Substitutions in a minibinder against an archaeal DUF192 protein

The target is a DUF192 domain-containing protein from an archaeon.

Target sequence: MIKNKTTNQLITTKVIRAKSFWRQGLGLMFHKRNNLIMHFKQTKTISLHNFFVFYPLEIIILNKYREVIEINPAFKPFTFYTAKNKGSYCIELGTIDATNKVSIGDVLEF

Starting binder sequence: GLAHVQRMLRFVEDMLVRMDEEEASGEVEESAGDDPGATPEENYEFFQAFKSHLAAFRDVLKVLVPILEALQ

This is the structural model for those sequences.
Amino acid sequence: MIKNKTTNQLITTKVIRAKSFWRQGLGLMFHKRNNLIMHFKQTKTISLHNFFVFYPLEIIILNKYREVIEINPAFKPFTFYTAKNKGSYCIELGTIDATNKVSIGDVLEF
Amino acid sequence: GLAHVQRMLRFVEDMLVRMDEEEASGEVEESAGDDPGATPEENYEFFQAFKSHLAAFRDVLKVLVPILEALQ
């Protein structure tokens, strides 16, 4: 479950969590439309691929306080995306148009 | 293009190296919590299957790069 704590809005009930490096690298490859939270051990520059994900993703980058610091509303299949800001969490959304429900500075609960 | 394929190859090679390190350090066992619907055995089998597919993809990309270089 992902909820916007700042606005008290539910974003999604269905999400995969990836803490391990290999699952973060796998991401949503070869999955039907789904959503993913990556939790990184350290705040870092986040580089993503969308290889073998056959639908666009909406990307939310969060700091260690789970505060939204960067949004990419259209991460296209078979491309790369490198976040401009270092982050501690990355949310990939494939099942809903969720970035209209999220603004920079919002705090999310997950 | 050639540059895109080269970037994919570097990504896949780096991924395989880090997955080997993750396996050796016991972090694959720790990752079982990432999918609560899978047993630890199923989690490890999935890890091995993914690693095997990446290795096959790496080998394909390694063949493709020099072909694309020759066409430039």
């Amino acid at each position: 479950m992902i909820k916007n704590k700042t606005t008290n809005q539910l974003i999604t009930t269905k999400v995969i969590r990836a803490k391990s490096f290999w699952r973060q690298g796998l991401g949503l490859m070869f999955h039907k439309r789904n959503n993913l939270i990556m939790h990184f051990k350290q705040t870092k520059t986040i580089s993503l691929h969308n290889f073998f994900v056959f639908y666009p993703l909406e990307i939310i980058i969060l700091n260690k306080y789970r505060e939204v610091i960067e949004i990419n509303p259209a991460f296209k299949p078979f491309t790369f995306y490198t976040a401009k800001n270092k982050g501690s969490y990355c949310i990939e959304l494939g099942t809903i148009d969720a970035t209209n429900k999220v603004s920079i500075g919002d705090v999310l609960e997950f | 293009g050639l540059a895109h394929v080269q970037r994919m190859l570097r990504f896949v090679e780096d991924m395989l190296v880090r997955m080997d390190e993750e396996e050796a350090s016991g972090e694959v066992e720790e990752s079982a919590g990432d999918d609560p619907g899978a047993t630890p055995e199923e989690n490890y089998e999935f890890f091995q299957a993914f690693k095997s597919h990446l290795a096959a993809f790496r080998d394909v990309l390694k063949v493709l790069v020099p072909i694309l270089e020759a066409l430039q």

All structures and outcomes here are computed predictions, and none has been measured in an experiment.

Consider p.Phe57Asp, in helix 3 of the binder. Is it predicted to raise, lower or preserve binding to the target?

Result: It lowers predicted binding, so the starting design remains the current lead. Neither design can be placed reliably on the target, so contacts cannot explain the cost of trading this aromatic ring for a charge.

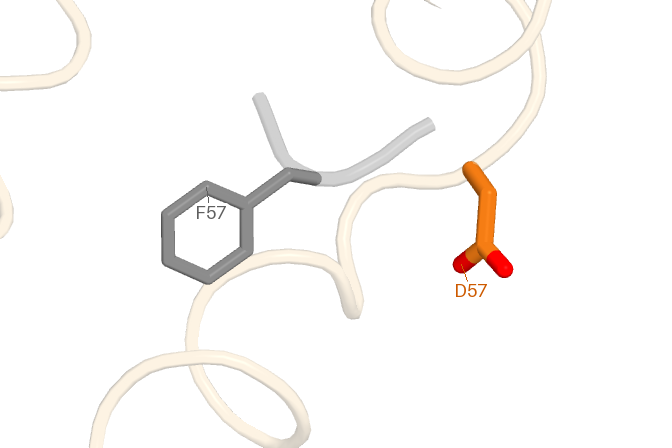
The p.Phe57Asp site, with the old binder laid onto the new pose, the old side chain gray and the new one orange; target residues, blue in close-ups, are too distant to be drawn here. These views use one predicted model apiece and draw its polar contacts as dashes; some don't hold up in repeat predictions, and the text doesn't count them.

Is the loop mutant p.Asp34Trp expected to bind less well than the current lead?

Result: Yes, less well by prediction. A small acid becomes a bulky aromatic residue, but the binder's placement is still uncertain, and so is the cause of the decline.

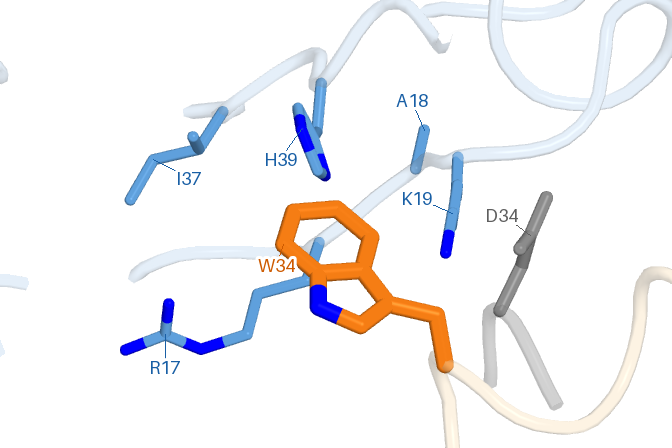
The p.Asp34Trp site with target Arg17, Ala18, Lys19, Ile37 and His39, the old binder laid onto the new pose.

What is your best estimate: does p.Phe47Val, in helix 3, strengthen, weaken or preserve binding?

Result: It weakens predicted binding. Valine offers less hydrophobic surface than phenylalanine, but without a dependable model of either complex, the loss cannot be traced to a contact.

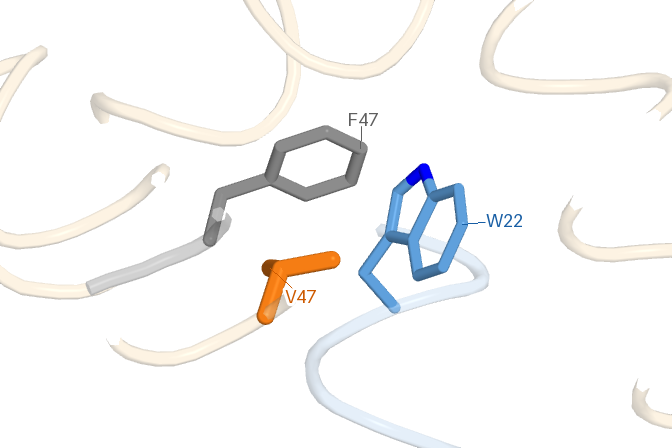
The p.Phe47Val site with target Trp22.

If you try p.His53Phe, also in helix 3, what outcome do you anticipate?

Result: A large predicted improvement, and this mutant becomes the current lead. The binder now has a well-defined position, with its Phe53 against target Met29, Phe30 and Phe52. This greasy patch probably suits a nonpolar ring better than histidine, whose nitrogens are costly to bury without hydrogen-bond partners.

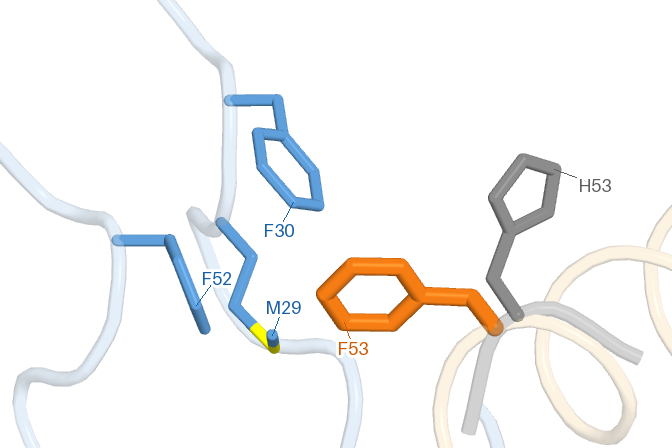
The p.His53Phe site with target Met29, Phe30 and Phe52.

Does p.Phe50Asn, a turn earlier in the same helix, enhance binding?

Result: No, it reduces predicted binding. Binder Phe50 covers target Gly25, Leu26 and Met29, whereas asparagine reaches only Leu26. Binder Met15 and Leu54 gain contacts with target Leu26 and Met29, respectively, but apparently cannot replace the ring.

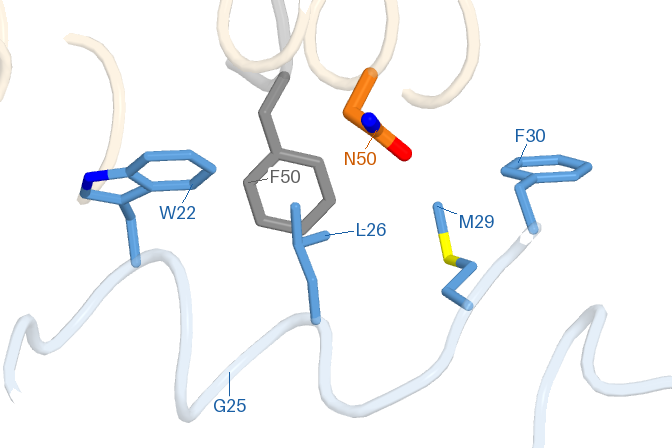
The p.Phe50Asn site with target Trp22, Gly25, Leu26, Met29 and Phe30.

Consider p.Arg7Lys, in helix 1. Does it raise, lower or preserve binding?

Result: It roughly preserves predicted binding, and the current lead keeps Arg7. Both long, positively charged side chains rest against target Phe80, which suggests that arginine's particular tip is not needed.

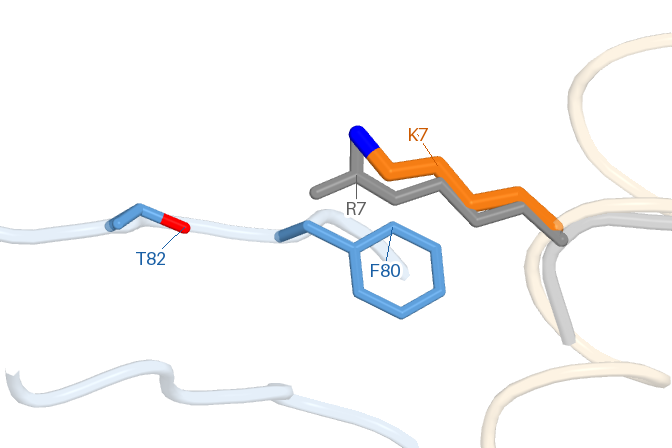
The p.Arg7Lys site with target Phe80 and Thr82.

Does the helix 1 mutant p.Glu22Ile bind less well than the current lead?

Result: Yes, it is predicted to bind less well. Binder Glu22 lies against target Phe21 and Trp22 and hydrogen-bonds to their backbone, while isoleucine keeps only the packing with Phe21. Elsewhere, binder Met15 gains target Trp22, and binder His4 loses target Phe78 and Phe80. An acid probably suits this spot at the start of a target helix, where backbone NH groups tend to be exposed.

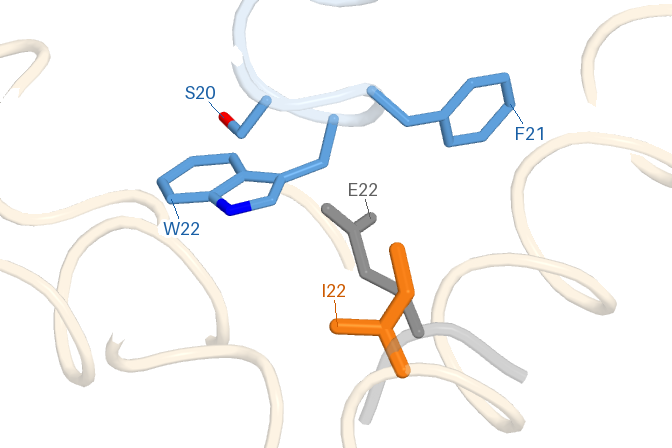
The p.Glu22Ile site with target Ser20, Phe21 and Trp22.

Would you estimate that p.Arg18Val, in helix 1, strengthens, weakens or preserves binding?

Result: It weakens binding in the model. Both residues touch target Phe21, so the contacts leave the difference unexplained. One possibility is that valine, branched close to the backbone, supports the helix less well.

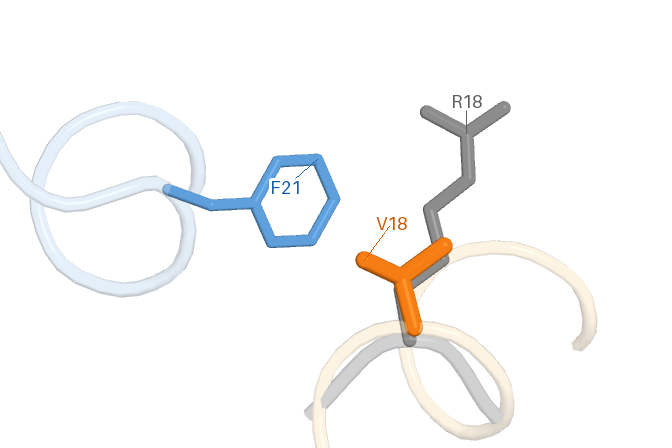
The p.Arg18Val site with target Phe21.

If you try p.Glu22Asp in helix 1, what do you expect for binding?

Result: Essentially no predicted change, and the binder keeps Glu22. The shorter aspartate only grazes target Phe21 and lacks the backbone hydrogen bonds. Since isoleucine also loses those bonds and fares worse, negative charge or polarity may matter more here than the bonds themselves.

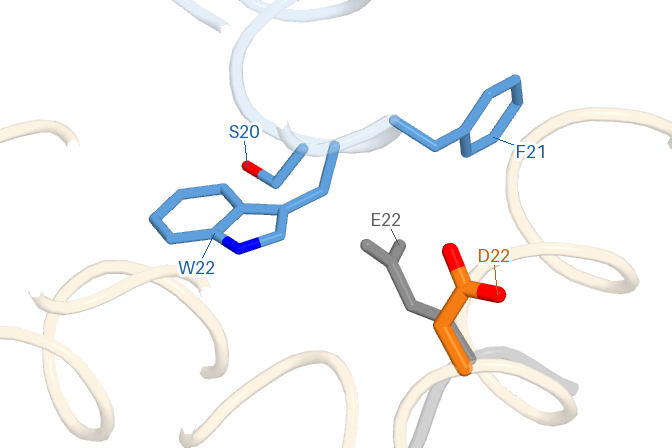
The p.Glu22Asp site with target Ser20, Phe21 and Trp22.

Does the loop substitution p.Thr39Ser enhance binding?

Result: No, predicted binding is about the same, and the binder keeps Thr39. Neither residue makes lasting contact with the target, so removing a methyl group probably leaves the interface undisturbed.

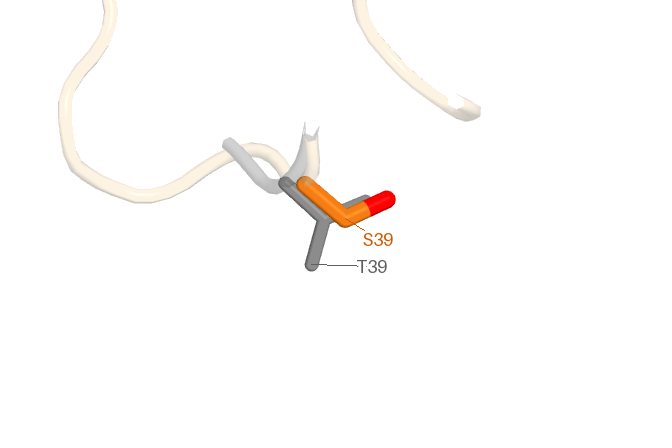
The p.Thr39Ser site, with no target residue near enough to be drawn.

Consider p.Asp34Glu, in a binder loop. Does it raise, lower or preserve binding?

Result: It raises predicted binding, and Glu34 joins Phe53 in the current lead. Aspartate already touches target Lys19 and Arg23 and hydrogen-bonds to the backbone and side chain of target Ser20. Glutamate keeps all of this, adding a bond to the Lys19 backbone and packing against Ser20. Its extra methylene seems to improve the acid's reach into this positively charged region.

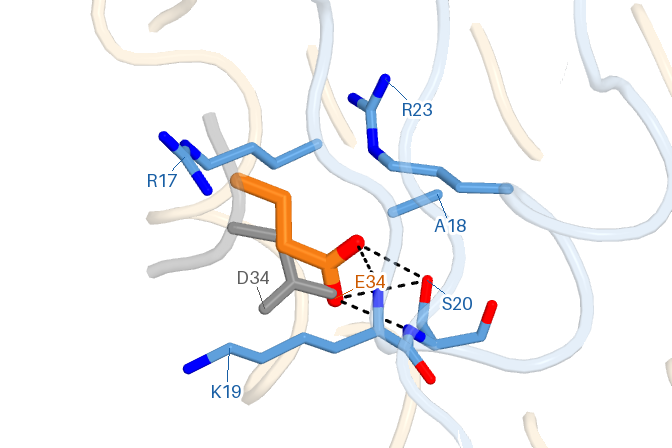
The p.Asp34Glu site with target Arg17, Ala18, Lys19, Ser20 and Arg23.

Does the p.Glu34Arg mutant, at the same loop position, bind less well than the current lead?

Result: Yes, far less well by prediction. Arginine retains only a contact with target Lys19, losing the hydrogen bonds, and is plausibly repelled by target Lys19 and Arg23. The wider interface shifts too: binder Phe11 leaves target Phe51 and Phe80 for Gly25, and binder His4 loses its bond to target Phe78. New contacts, such as binder Arg7 with target Thr82, do not appear to compensate.

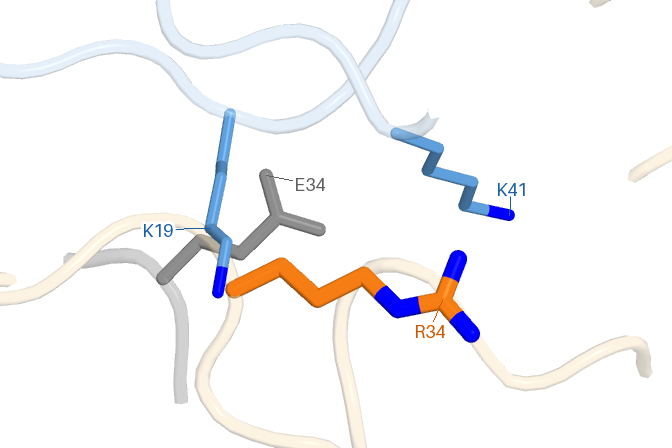
The p.Glu34Arg site with target Lys19 and Lys41, the old binder laid onto the new pose.

By your best estimate, does p.His4Asn, early in helix 1, strengthen, weaken or preserve binding?

Result: It approximately preserves modelled binding, and the binder keeps His4. Histidine hydrogen-bonds to the backbone of target Phe78 and leans on target Phe80, whereas asparagine merely brushes Phe80. Those histidine contacts therefore seem to contribute little.

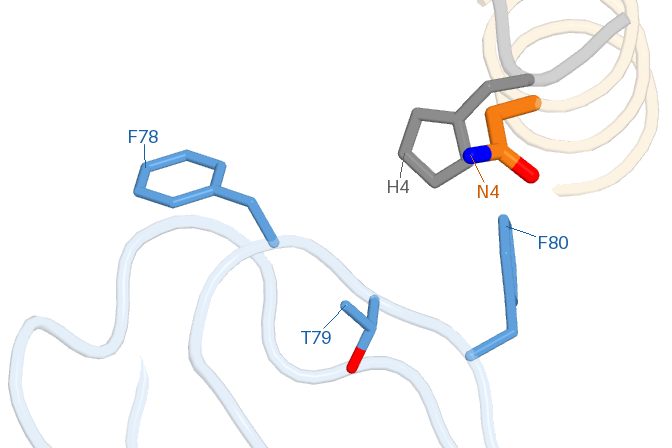
The p.His4Asn site with target Phe78, Thr79 and Phe80.

If you put p.Phe50Glu into helix 3, what outcome do you anticipate?

Result: A decline in predicted binding. Like asparagine, glutamate holds on to target Leu26 but loses Gly25 and Met29. Binder Phe53 picks up target Met29, while binder Phe11 and Phe46 lose target Phe80 and Leu26, respectively. Together, the two polar replacements suggest that this surface prefers a broad hydrophobic partner.

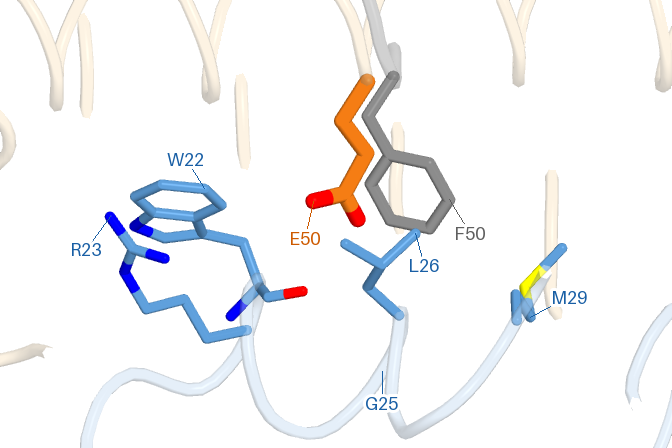
The p.Phe50Glu site with target Trp22, Arg23, Gly25, Leu26 and Met29.

Does p.Phe11Val, in helix 1, enhance binding?

Result: Yes, it enhances predicted binding, and Val11 is carried into the current lead. Valine gives up target His49 but still meets target Phe51 and Phe80. Binder Val12 now reaches Phe51 as well, although binder Met15 loses target Phe21. A smaller hydrophobic side chain may let the helix settle more comfortably against the target's rings.

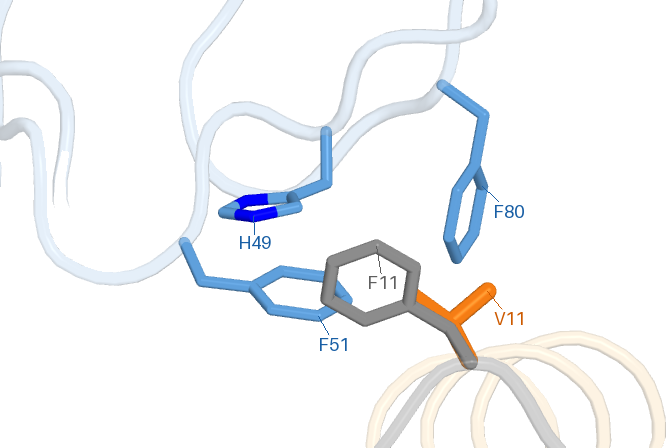
The p.Phe11Val site with target His49, Phe51 and Phe80.

Consider p.Arg7His, in helix 1. Does it raise, lower or preserve binding?

Result: It leaves computed binding about level, and Arg7 stays in the binder. Histidine contacts target Phe80 as arginine and lysine do, so the position appears tolerant of different shapes.

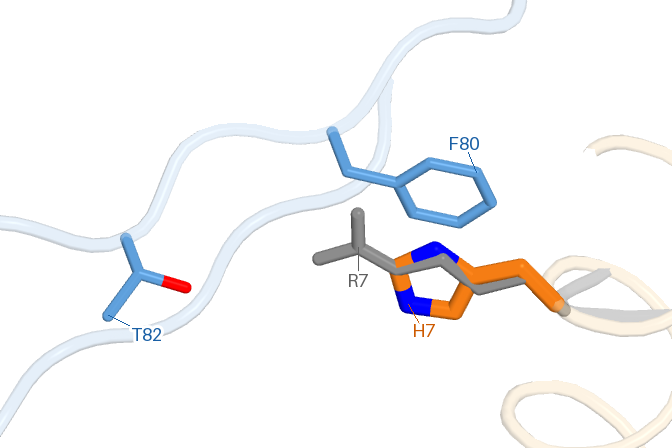
The p.Arg7His site with target Phe80 and Thr82.

Does the helix 2 mutant p.Glu27Asn bind less well than the current lead?

Result: Yes, it is predicted to bind far less well. Binder Glu27 forms a salt bridge with target Lys41, while the shorter, neutral asparagine finds no stable partner on the target. Binder Val12 also loses target Phe51, and binder Glu22 its bonds to the target backbone, although binder Ser31 gains packing with target Trp22. The charge pair may help hold the wider interface in position.

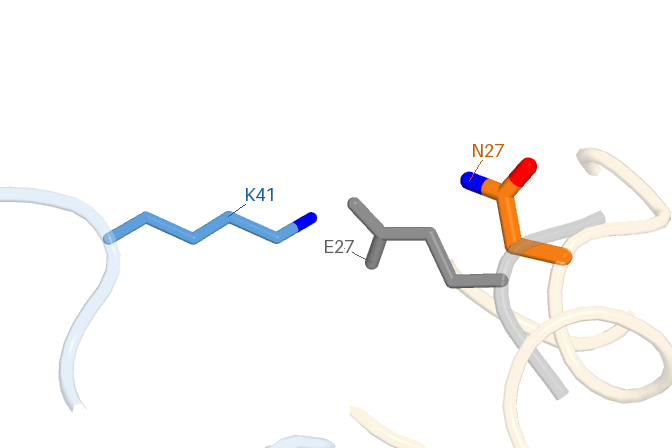
The p.Glu27Asn site with target Lys41.

What is your estimate for p.Ser31Glu, also in helix 2: stronger, weaker or unchanged binding?

Result: Much weaker, by prediction, so the binder keeps Ser31. Serine hydrogen-bonds to target Trp22. Glutamate does too, and adds a bond to target Ser20 and a salt bridge with target Arg23. However, binder Glu34 loses its bonds to Ser20 and its packing with target Lys19. The two nearby acids may compete for one site and repel each other.

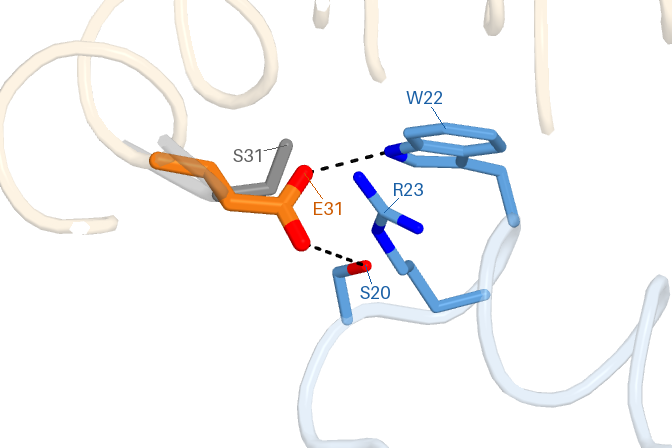
The p.Ser31Glu site with target Ser20, Trp22 and Arg23.

The best design overall is p.Phe11Val/p.Asp34Glu/p.His53Phe. It is predicted to bind far better than the starting design, with a confidently modelled interface.

Final binder sequence: GLAHVQRMLRVVEDMLVRMDEEEASGEVEESAGEDPGATPEENYEFFQAFKSFLAAFRDVLKVLVPILEALQ

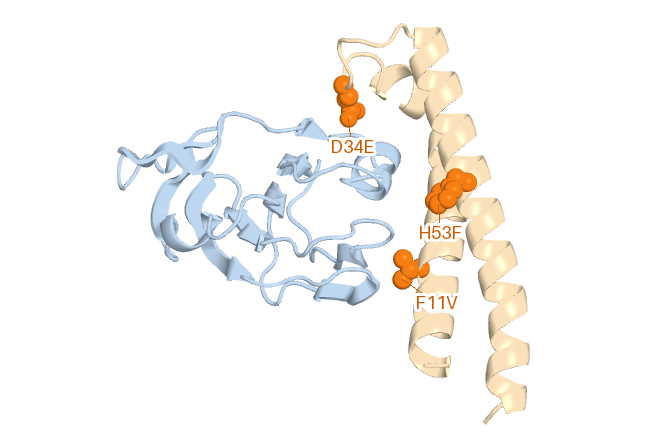
The whole final complex, with the target pale blue, the binder pale orange and the side chains of p.Phe11Val/p.Asp34Glu/p.His53Phe as orange spheres.

Against this target, the predictions favor aromatic side chains on binder helix 3: Phe53 against target Phe30 and Phe52, and Phe50 across target Gly25, Leu26 and Met29. Binder Phe47 and Phe57 extend this face in the final model, meeting target Trp22 and the Phe51 and Phe52 pair, respectively. On helix 1, compact valine is favored over phenylalanine at position 11, facing target Phe51 and Phe80.

Around this hydrophobic patch, the predictions favor well-placed binder acids: Glu34 at target Lys19 and Ser20, Glu27 opposite target Lys41, and either acid at position 22 near target Phe21. Binder positions 4, 7 and 39 tolerate the replacements tried. The predictions argue against polar residues at binder positions 50 and 53, aspartate at 57, valine at 18 or 47, and isoleucine at 22. They argue strongly against reversing the charge at 34, losing the salt bridge at 27, or replacing the small Ser31 with another glutamate beside Glu34.